Shaping an antibody against a phage connector protein

The target is the phage gp6-like head-tail connector protein from Ligilactobacillus: MANLADLKLSLRLDGDTDDALLKGYLATAESYIKNAVAEDAPDDFWTRVDVNDLANTATLALAATYYNNRQVVTTTTVNPIDLTLSAIIGTLRGKYSRYQEEASADG

The starting antibody Fv, with heavy (H:) and light (L:) chains each numbered sequentially, is: VH: EVQLLESGGGLVQPGGSLRLSCAASGFTLDDYEMSWVRQAPGKGLEWVSSIIVKDGITYYADSVKGRFTISRDNSKNTLYLQMNSLRAEDTAVYYCARVPDTRRYGGFWLDVWGQGTTVTVSS VL: QAVLTQPASLSASPGASASLTCTLRSGSNVGKSFIYWYQQKPGSPPQYLLRYLSDSMKQQGSGVPSRFSGSKDASANAGILLISGLQSEDEADYYCMILQIYSRVFGGGTKLTVL

A model of the two together, with the target as the first chain:
């Protein structure tokens, strides 16, 4: 699971001033990623190393985007994080589809 | 036939070290996640450590982090648990167990268990 | 508070049913977790029985009789192992297990006595 220390490192933050705000962004980002992939995926799916690594990467990227954009009125710019996020979500959706088939079919 | 056979248990003093082995037959360790689970006398099951053998990625219970190291030797198809700084509460039967290929089954149950090897930590 | 709580013991008669509970601590949602069940007879390693998330996502272990089944009680935040048609060989310790990120957590176990 992505944590506050990793987010602060990615943002190059040294103090604790924004810790409460950052925790909120992490929680929101994690919820968004998990729901975008599969609304009712069980915890067992998220525990897979390949799944968890991708989900944490996406969560940190999204939380960092929330933080960086918290004070800026939206402008038209290139957003490389959106492209990366979409690719990760797509990959995770494919992994979940295979997970569901195997978890349901084998008995 | 798929089998797991633990060895290397014994009596050891507190602060001592011991290495457990788990020889696998009938399957290739590299395709699986492997776990150690222990059971203190008269007590329940406690997960100790796991390794995703192909990737070498390891996980540990908080109670053993920094003291125990899970590893493998693929040429011998054998799993190991190096136990250092042993304590009385580490006294247990230690089982190795196999997780089905998680890439194919989507689950994390322990489908094959060894018979266990007994570790006693006592003065 | 323990992550999983099981009653220490349960007794039932041959031919009856036993309902073994595995309660998740507050803050965890049983509806999101596969509950894995294991049987352990004296002097033997545990054996996998089954796992249950929902009626559409469940799996019986190889060779495990259909009289063993899983369910859940959402109001109690608990997984349930149902054993119907109890036989004397069902006398054993039963453990539930869940996955948490990077770990496995077992319940304390229930000793089932068939009298």
């Amino acid at each position: 699971m992505a944590n506050l220390a990793d987010l602060k490192l990615s943002l190059r933050l040294d103090g604790d001033t924004d810790d409460a705000l950052l925790k909120g962004y992490l929680a929101t980002a994690e919820s968004y990623i998990k729901n975008a992939v599969a609304e009712d995926a069980p915890d067992d799916f998220w525990t897979r190393v390949d799944v968890n690594d991708l989900a944490n990467t996406a969560t940190l990227a999204l939380a960092a985007t929330y933080y960086n954009n918290r004070q800026v009125v939206t402008t038209t710019t290139v957003n490389p994080i959106d492209l990366t996020l979409s690719a990760i979500i797509g990959t995770l959706r494919g992994k979940y589809s295979r997970y569901q088939e195997e978890a349901s079919a084998d008995g | 036939e798929v089998q797991l056979l633990e060895s290397g248990g014994g009596l050891v003093q507190p602060g001592g070290s011991l290495r457990l082995s788990c020889a696998a037959s009938g399957f290739t360790l590299d395709d699986y996640e492997m776990s150690w689970v222990r059971q203190a006398p008269g007590k329940g099951l406690e997960w100790v450590s796991s390794i995703i053998v192909k990737d070498g990625i390891t996980y540990y219970a908080d109670s053993v982090k920094g003291r125990f190291t899970i590893s493998r030797d693929n040429s011998k198809n054998t799993l190991y648990l190096q136990m250092n700084s042993l304590r009385a509460e580490d006294t247990a039967v230690y089982y190795c167990a196999r997780v089905p290929d998680t890439r194919r089954y989507g689950g994390f149950w322990l489908d094959v268990w060894g018979q266990g090897t007994t570790v006693t930590v006592s003065s | 508070q323990a992550v999983l709580t099981q009653p220490a013991s349960l007794s039932a008669s041959p031919g009856a049913s036993a309902s073994l509970t595995c309660t998740l601590r507050s803050g965890s949602n049983v509806g999101k977790s596969f509950i894995y069940w294991y049987q352990q007879k004296p002097g033997s390693p545990p054996q996998y029985l089954l796992r249950y998330l929902s009626d559409s996502m469940k799996q019986q272990g190889s060779g495990v009789p259909s009289r063993f089944s899983g369910s859940k009680d959402a109001s109690a935040n608990a997984g349930i192992l149902l054993i119907s048609g109890l036989q004397s060989e069902d006398e054993a310790d039963y453990y539930c297990m869940i996955l948490q990120i990077y770990s496995r957590v077992f319940g304390g176990g229930t000793k089932l006595t068939v009298l």

Every structure and outcome here is a computer prediction, with no laboratory measurement behind it.

Is H:Y59V + H:R104K + L:Y36N a gain or a loss for binding? A large predicted loss. In the starting design, our reference, H:Tyr59 rests on target Val49, H:Arg104 grazes target Glu102, and L:Tyr36 hydrogen-bonds to target Asp44. The variant cannot be placed reliably, so blaming the lost tyrosines is only an inference.

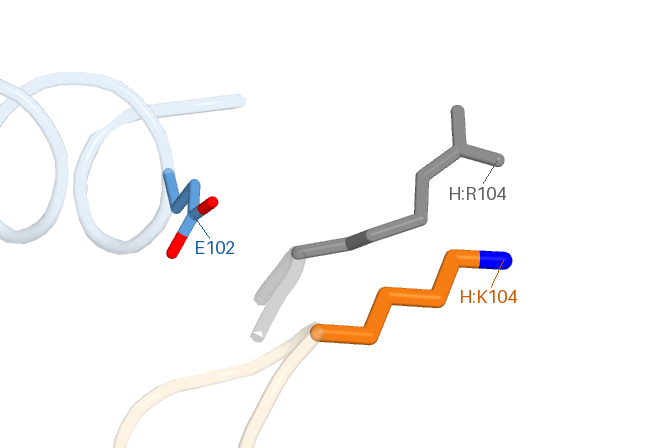
H:R104K beside target Glu102, with the old side chain gray, the new one orange and the target blue. Throughout, dashed lines are the polar contacts of just the one model drawn; the text goes by what most predictions agree on, which may be fewer bonds.

True or false: H:G106P + L:K32N + L:F34Y would outperform the reference? False, it is predicted to fall far short. H:Gly106 and L:Lys32 make backbone hydrogen bonds to target Tyr99 and Asp43 respectively, while L:Phe34 lies against target Pro42 and Asp44. No trustworthy arrangement emerges. Rigid proline may distort its loop, but no change is isolated.

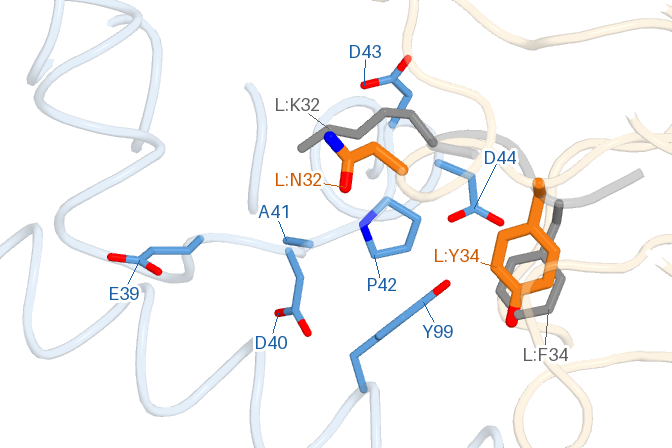
L:F34Y and L:K32N with target Glu39 through Asp44 and Tyr99.

How would binding shift with L:Y36N + L:L99K? It is expected to weaken. Both original residues press against target Asp44. The shorter L:Asn36 makes no lasting contact, and L:Lys99 bonds to the backbone of target Thr47 instead. A nearby positive charge seems a poor substitute for enclosing the aspartate.

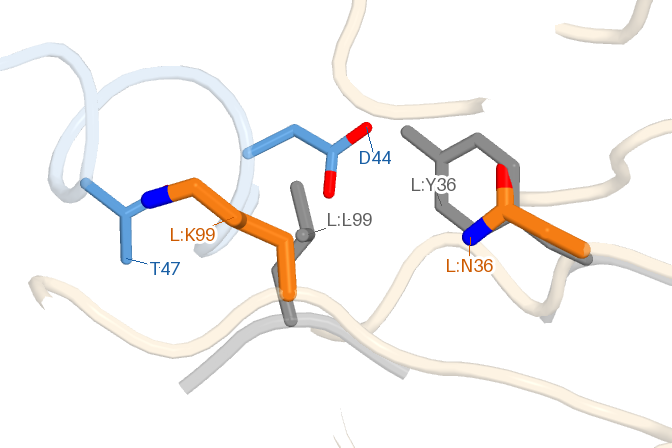
L:L99K and L:Y36N with target Asp44 and Thr47.

Were the binder to carry H:D101Q + H:R104G + L:F34Y, how would it fare? Worse than the reference, by prediction. Of the original residues, only L:Phe34 has substantial target contacts, and H:Asp101 has no steady ones. The variant's placement is uncertain, leaving the cause open.

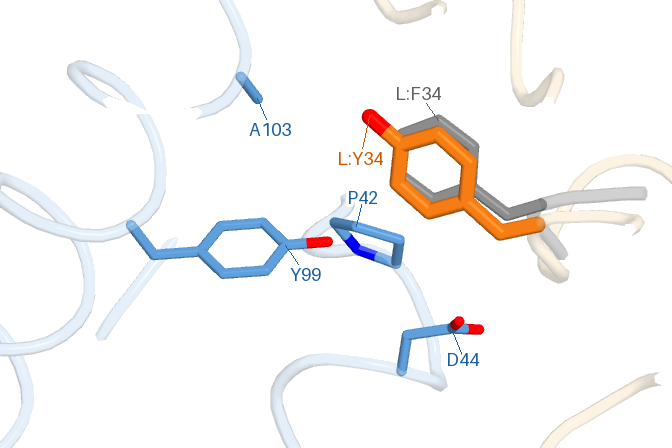
L:F34Y with target Pro42, Asp44, Tyr99 and Ala103.

Does L:L53H + L:I101S give the target a stronger partner? Yes, a stronger predicted partner. L:His53 keeps leucine's contact with target Pro42 and adds a hydrogen bond to the backbone of target Asp40. L:Ser101 largely withdraws from target Thr47, which L:Tyr102 now meets. Histidine's ability to both pack and bond may help, though the changes come together. Both enter the reference.

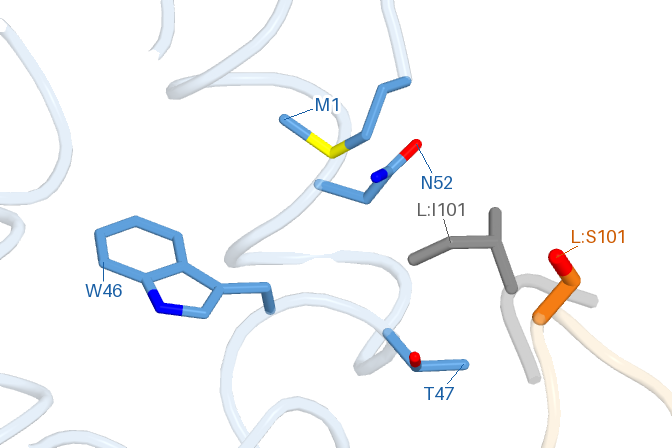
L:I101S with target Trp46, Thr47 and Asn52.

Does H:Y105H + L:F34G + L:S101Y improve or worsen binding? It worsens predicted binding greatly. H:Tyr105 and L:Ser101 only brush the target, but L:Phe34 nestles among target Pro42, Asp44, Tyr99 and Ala103. Glycine removes that whole ring, a plausible cause, although the variant yields no dependable structure.

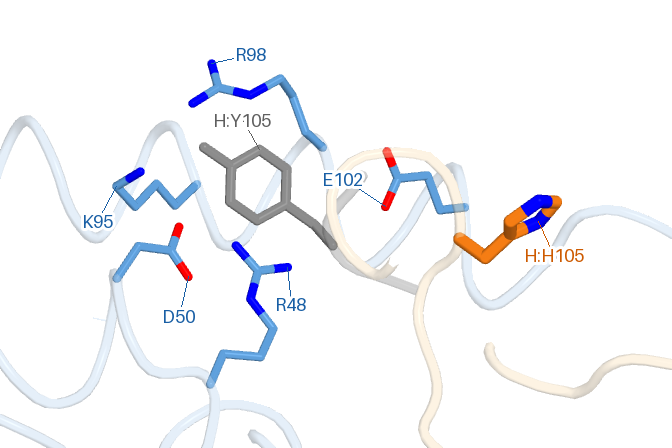
H:Y105H, overlaid on the reference pose, with target Arg48, Asp50, Lys95, Arg98 and Glu102.

Is H:F108Q + L:V30I a gain or a loss? The prediction is a wash. H:Gln108 keeps phenylalanine's contact with target Asp44 but gives up target Thr47 and Arg48. A new backbone bond from H:Thr102 to that arginine may compensate. Neither residue at L:30 engages the target, and the reference stands.

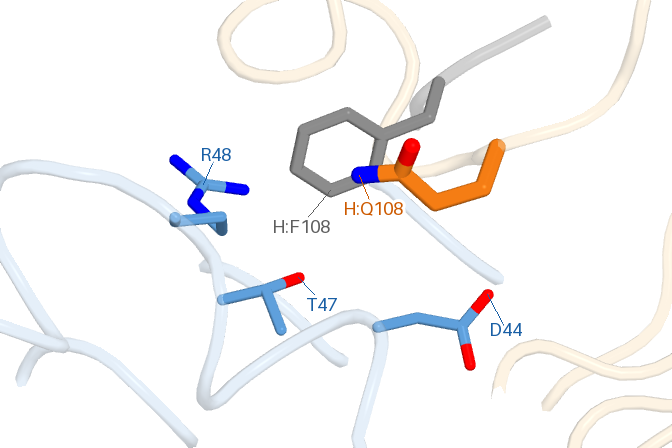
H:F108Q with target Asp44, Thr47 and Arg48.

True or false: H:R104G + L:F34Y would beat the reference? False, they are predicted to tie. H:Gly104 gains a backbone bond to target Arg48, while the packing at L:34 narrows to target Pro42. This casts suspicion on H:D101Q in the earlier trial containing this pair, although the reference has since changed.

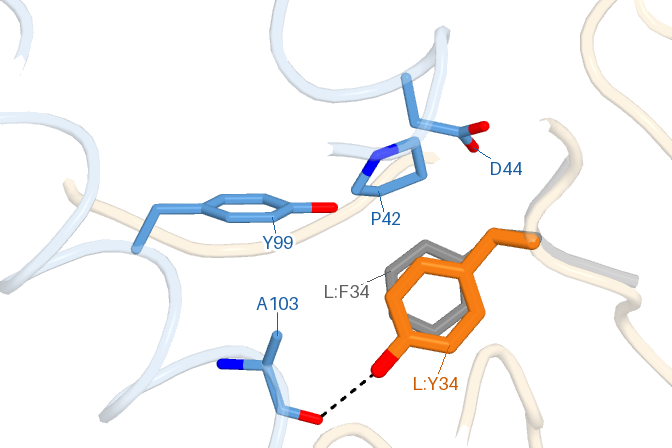
L:F34Y among target Pro42, Asp44, Tyr99 and Ala103.

How would binding shift with L:S56H + L:K58N + L:L99Y? It is expected to stay about level. L:His56 remains peripheral, and L:Tyr99 covers target Asp44 and Thr47 as leucine does. L:Asn58 adds a backbone bond to target Ala105, perhaps offset by packing lost elsewhere. Nothing is carried forward.

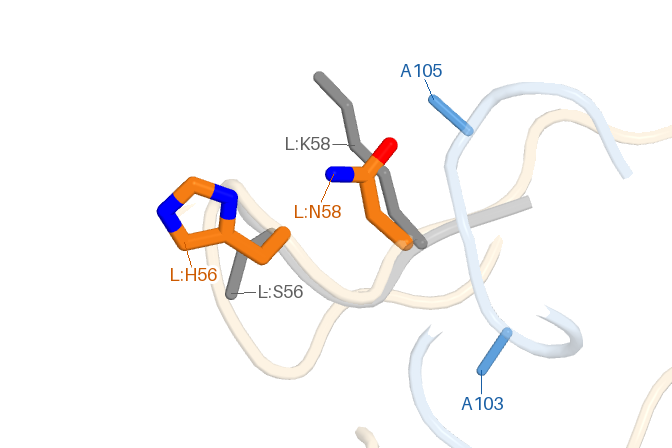
L:K58N and L:S56H with target Ala103 and Ala105.

Were the binder to carry H:Y105W + H:W109H + L:Y102F, how would it fare? Better than the reference, as modelled. Where H:Tyr105 skims target Glu102, H:Trp105 bonds to it through the backbone and settles among target Phe45, Arg48, Val51, Lys95, Arg98 and Tyr99. A broad ring plausibly suits these nonpolar groups and the long stems of the charged residues. L:Phe102 trades a hydrogen bond to target Asn52 for packing, and H:His109 hardly reaches the target. All three changes join the reference.

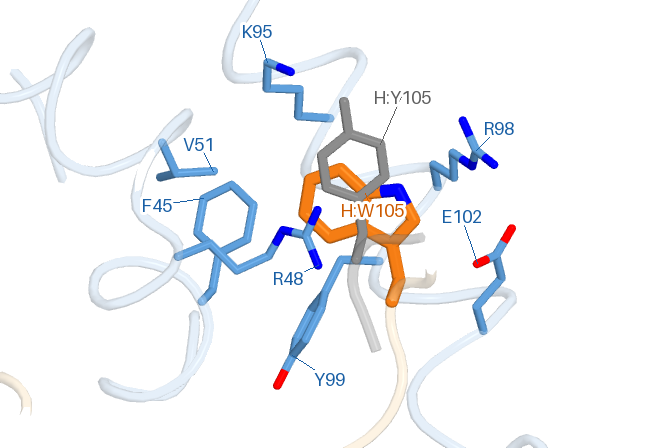
H:Y105W with target Phe45, Arg48, Val51, Lys95, Arg98, Tyr99 and Glu102.

Does H:I52V + H:P100S + L:R51Q make a stronger partner? No, a weaker one is predicted. L:Arg51 hydrogen-bonds to the backbone of target Ala103, H:Pro100 rests on target Gly107, and H:Ile52 grazes target Val49. None of the replacements holds a contact, and H:Trp105 loses some packing. Shorter side chains may simply lack the reach.

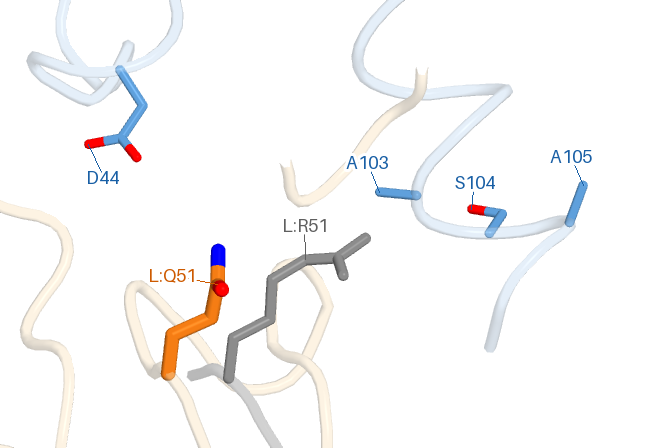
L:R51Q with target Asp44, Ala103, Ser104 and Ala105.

Does H:P100S + L:S33F + L:R51L improve or worsen binding? It sharply worsens computed binding. The contacts at H:100 and L:51 vanish again, and leucine's side chain cannot donate arginine's hydrogen bond. L:Phe33, like serine, only skims target Asp43. The binder shifts, with H:Trp105 leaving target Phe45 and Arg48 for target Ala103 and Asp106.

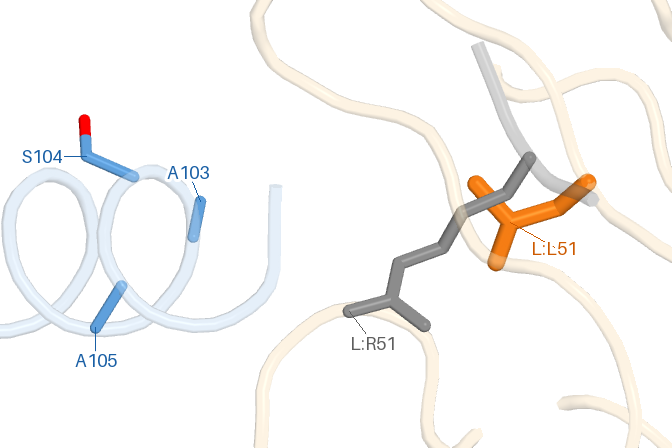
L:R51L with target Ala103, Ser104 and Ala105.

Is H:W105Y + L:F34Y a gain or a loss? Neither, by prediction. H:Tyr105 retains much of tryptophan's packing and adds a hydrogen bond to target Asp50, while L:Tyr34 still covers target Pro42 and Asp44. The reference stays, but tryptophan itself appears dispensable here.

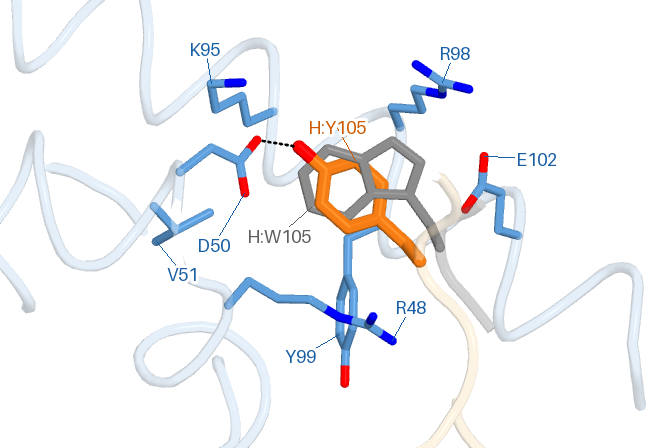
H:W105Y with target Arg48, Asp50, Lys95, Arg98, Tyr99 and Glu102.

True or false: H:F108S + L:S33Y + L:Q100H would outperform the reference? True, it is predicted to bind better. H:Ser108 replaces packing against target Asp44 with a hydrogen bond, which probably suits a carboxylate better. L:Tyr33 now leans on target Asp43, which L:His100 just brushes. The binder shifts, and L:Ser101 gains a backbone bond to that same Asp43. The changes share the credit and are all kept.

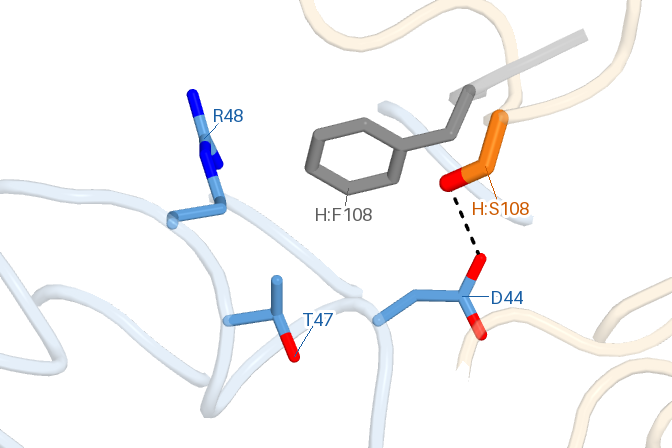
H:F108S with target Asp44, Thr47 and Arg48.

How would binding shift with H:S108A + L:S101I + L:F102G? It is expected to weaken greatly. H:Ala108 lacks the hydroxyl for bonding to target Asp44, L:Ile101 loses the backbone bond to target Asp43, and L:Gly102 has no ring to cover target Thr47 and Asn52. Any of these losses could contribute.

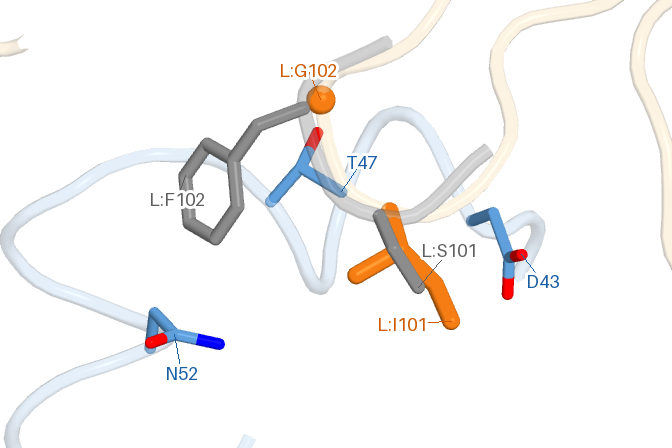
L:S101I and L:F102G with target Asp43, Thr47 and Asn52.

The best design carries H:Y105W + H:F108S + H:W109H + L:S33Y + L:L53H + L:Q100H + L:I101S + L:Y102F. Its interface is confidently modelled, and it is predicted to bind far better than the start: VH: EVQLLESGGGLVQPGGSLRLSCAASGFTLDDYEMSWVRQAPGKGLEWVSSIIVKDGITYYADSVKGRFTISRDNSKNTLYLQMNSLRAEDTAVYYCARVPDTRRWGGSHLDVWGQGTTVTVSS VL: QAVLTQPASLSASPGASASLTCTLRSGSNVGKYFIYWYQQKPGSPPQYLLRYHSDSMKQQGSGVPSRFSGSKDASANAGILLISGLQSEDEADYYCMILHSFSRVFGGGTKLTVL

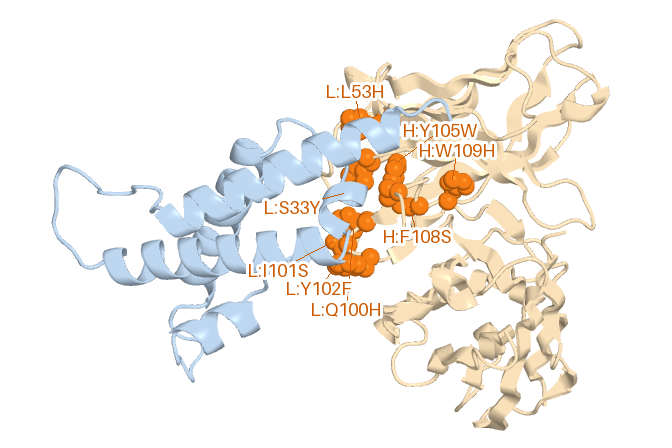
The whole final complex, with the target pale blue, the binder pale orange and the changed side chains as orange spheres.

The predictions favor a binder built around target Asp44, with hydroxyl donors at L:36 and H:108 and bulky packing from L:34 and L:99. Beside these, L:His53 engages target Asp40 and Pro42, while L:Tyr33 and backbone bonds from L:Lys32 and L:Ser101 hold target Asp43. They also favor aromatic rings: tryptophan or tyrosine at H:105 against target Arg48, Tyr99 and Glu102, phenylalanine or tyrosine at L:34, and phenylalanine at L:102 over target Thr47 and Asn52.

They argue against shortening L:Tyr36, replacing L:Arg51, stripping L:34 or L:102 to glycine, putting proline at H:106, or removing the hydroxyl from H:Ser108. Each warning comes from changes made in combination, so no single residue's share is established.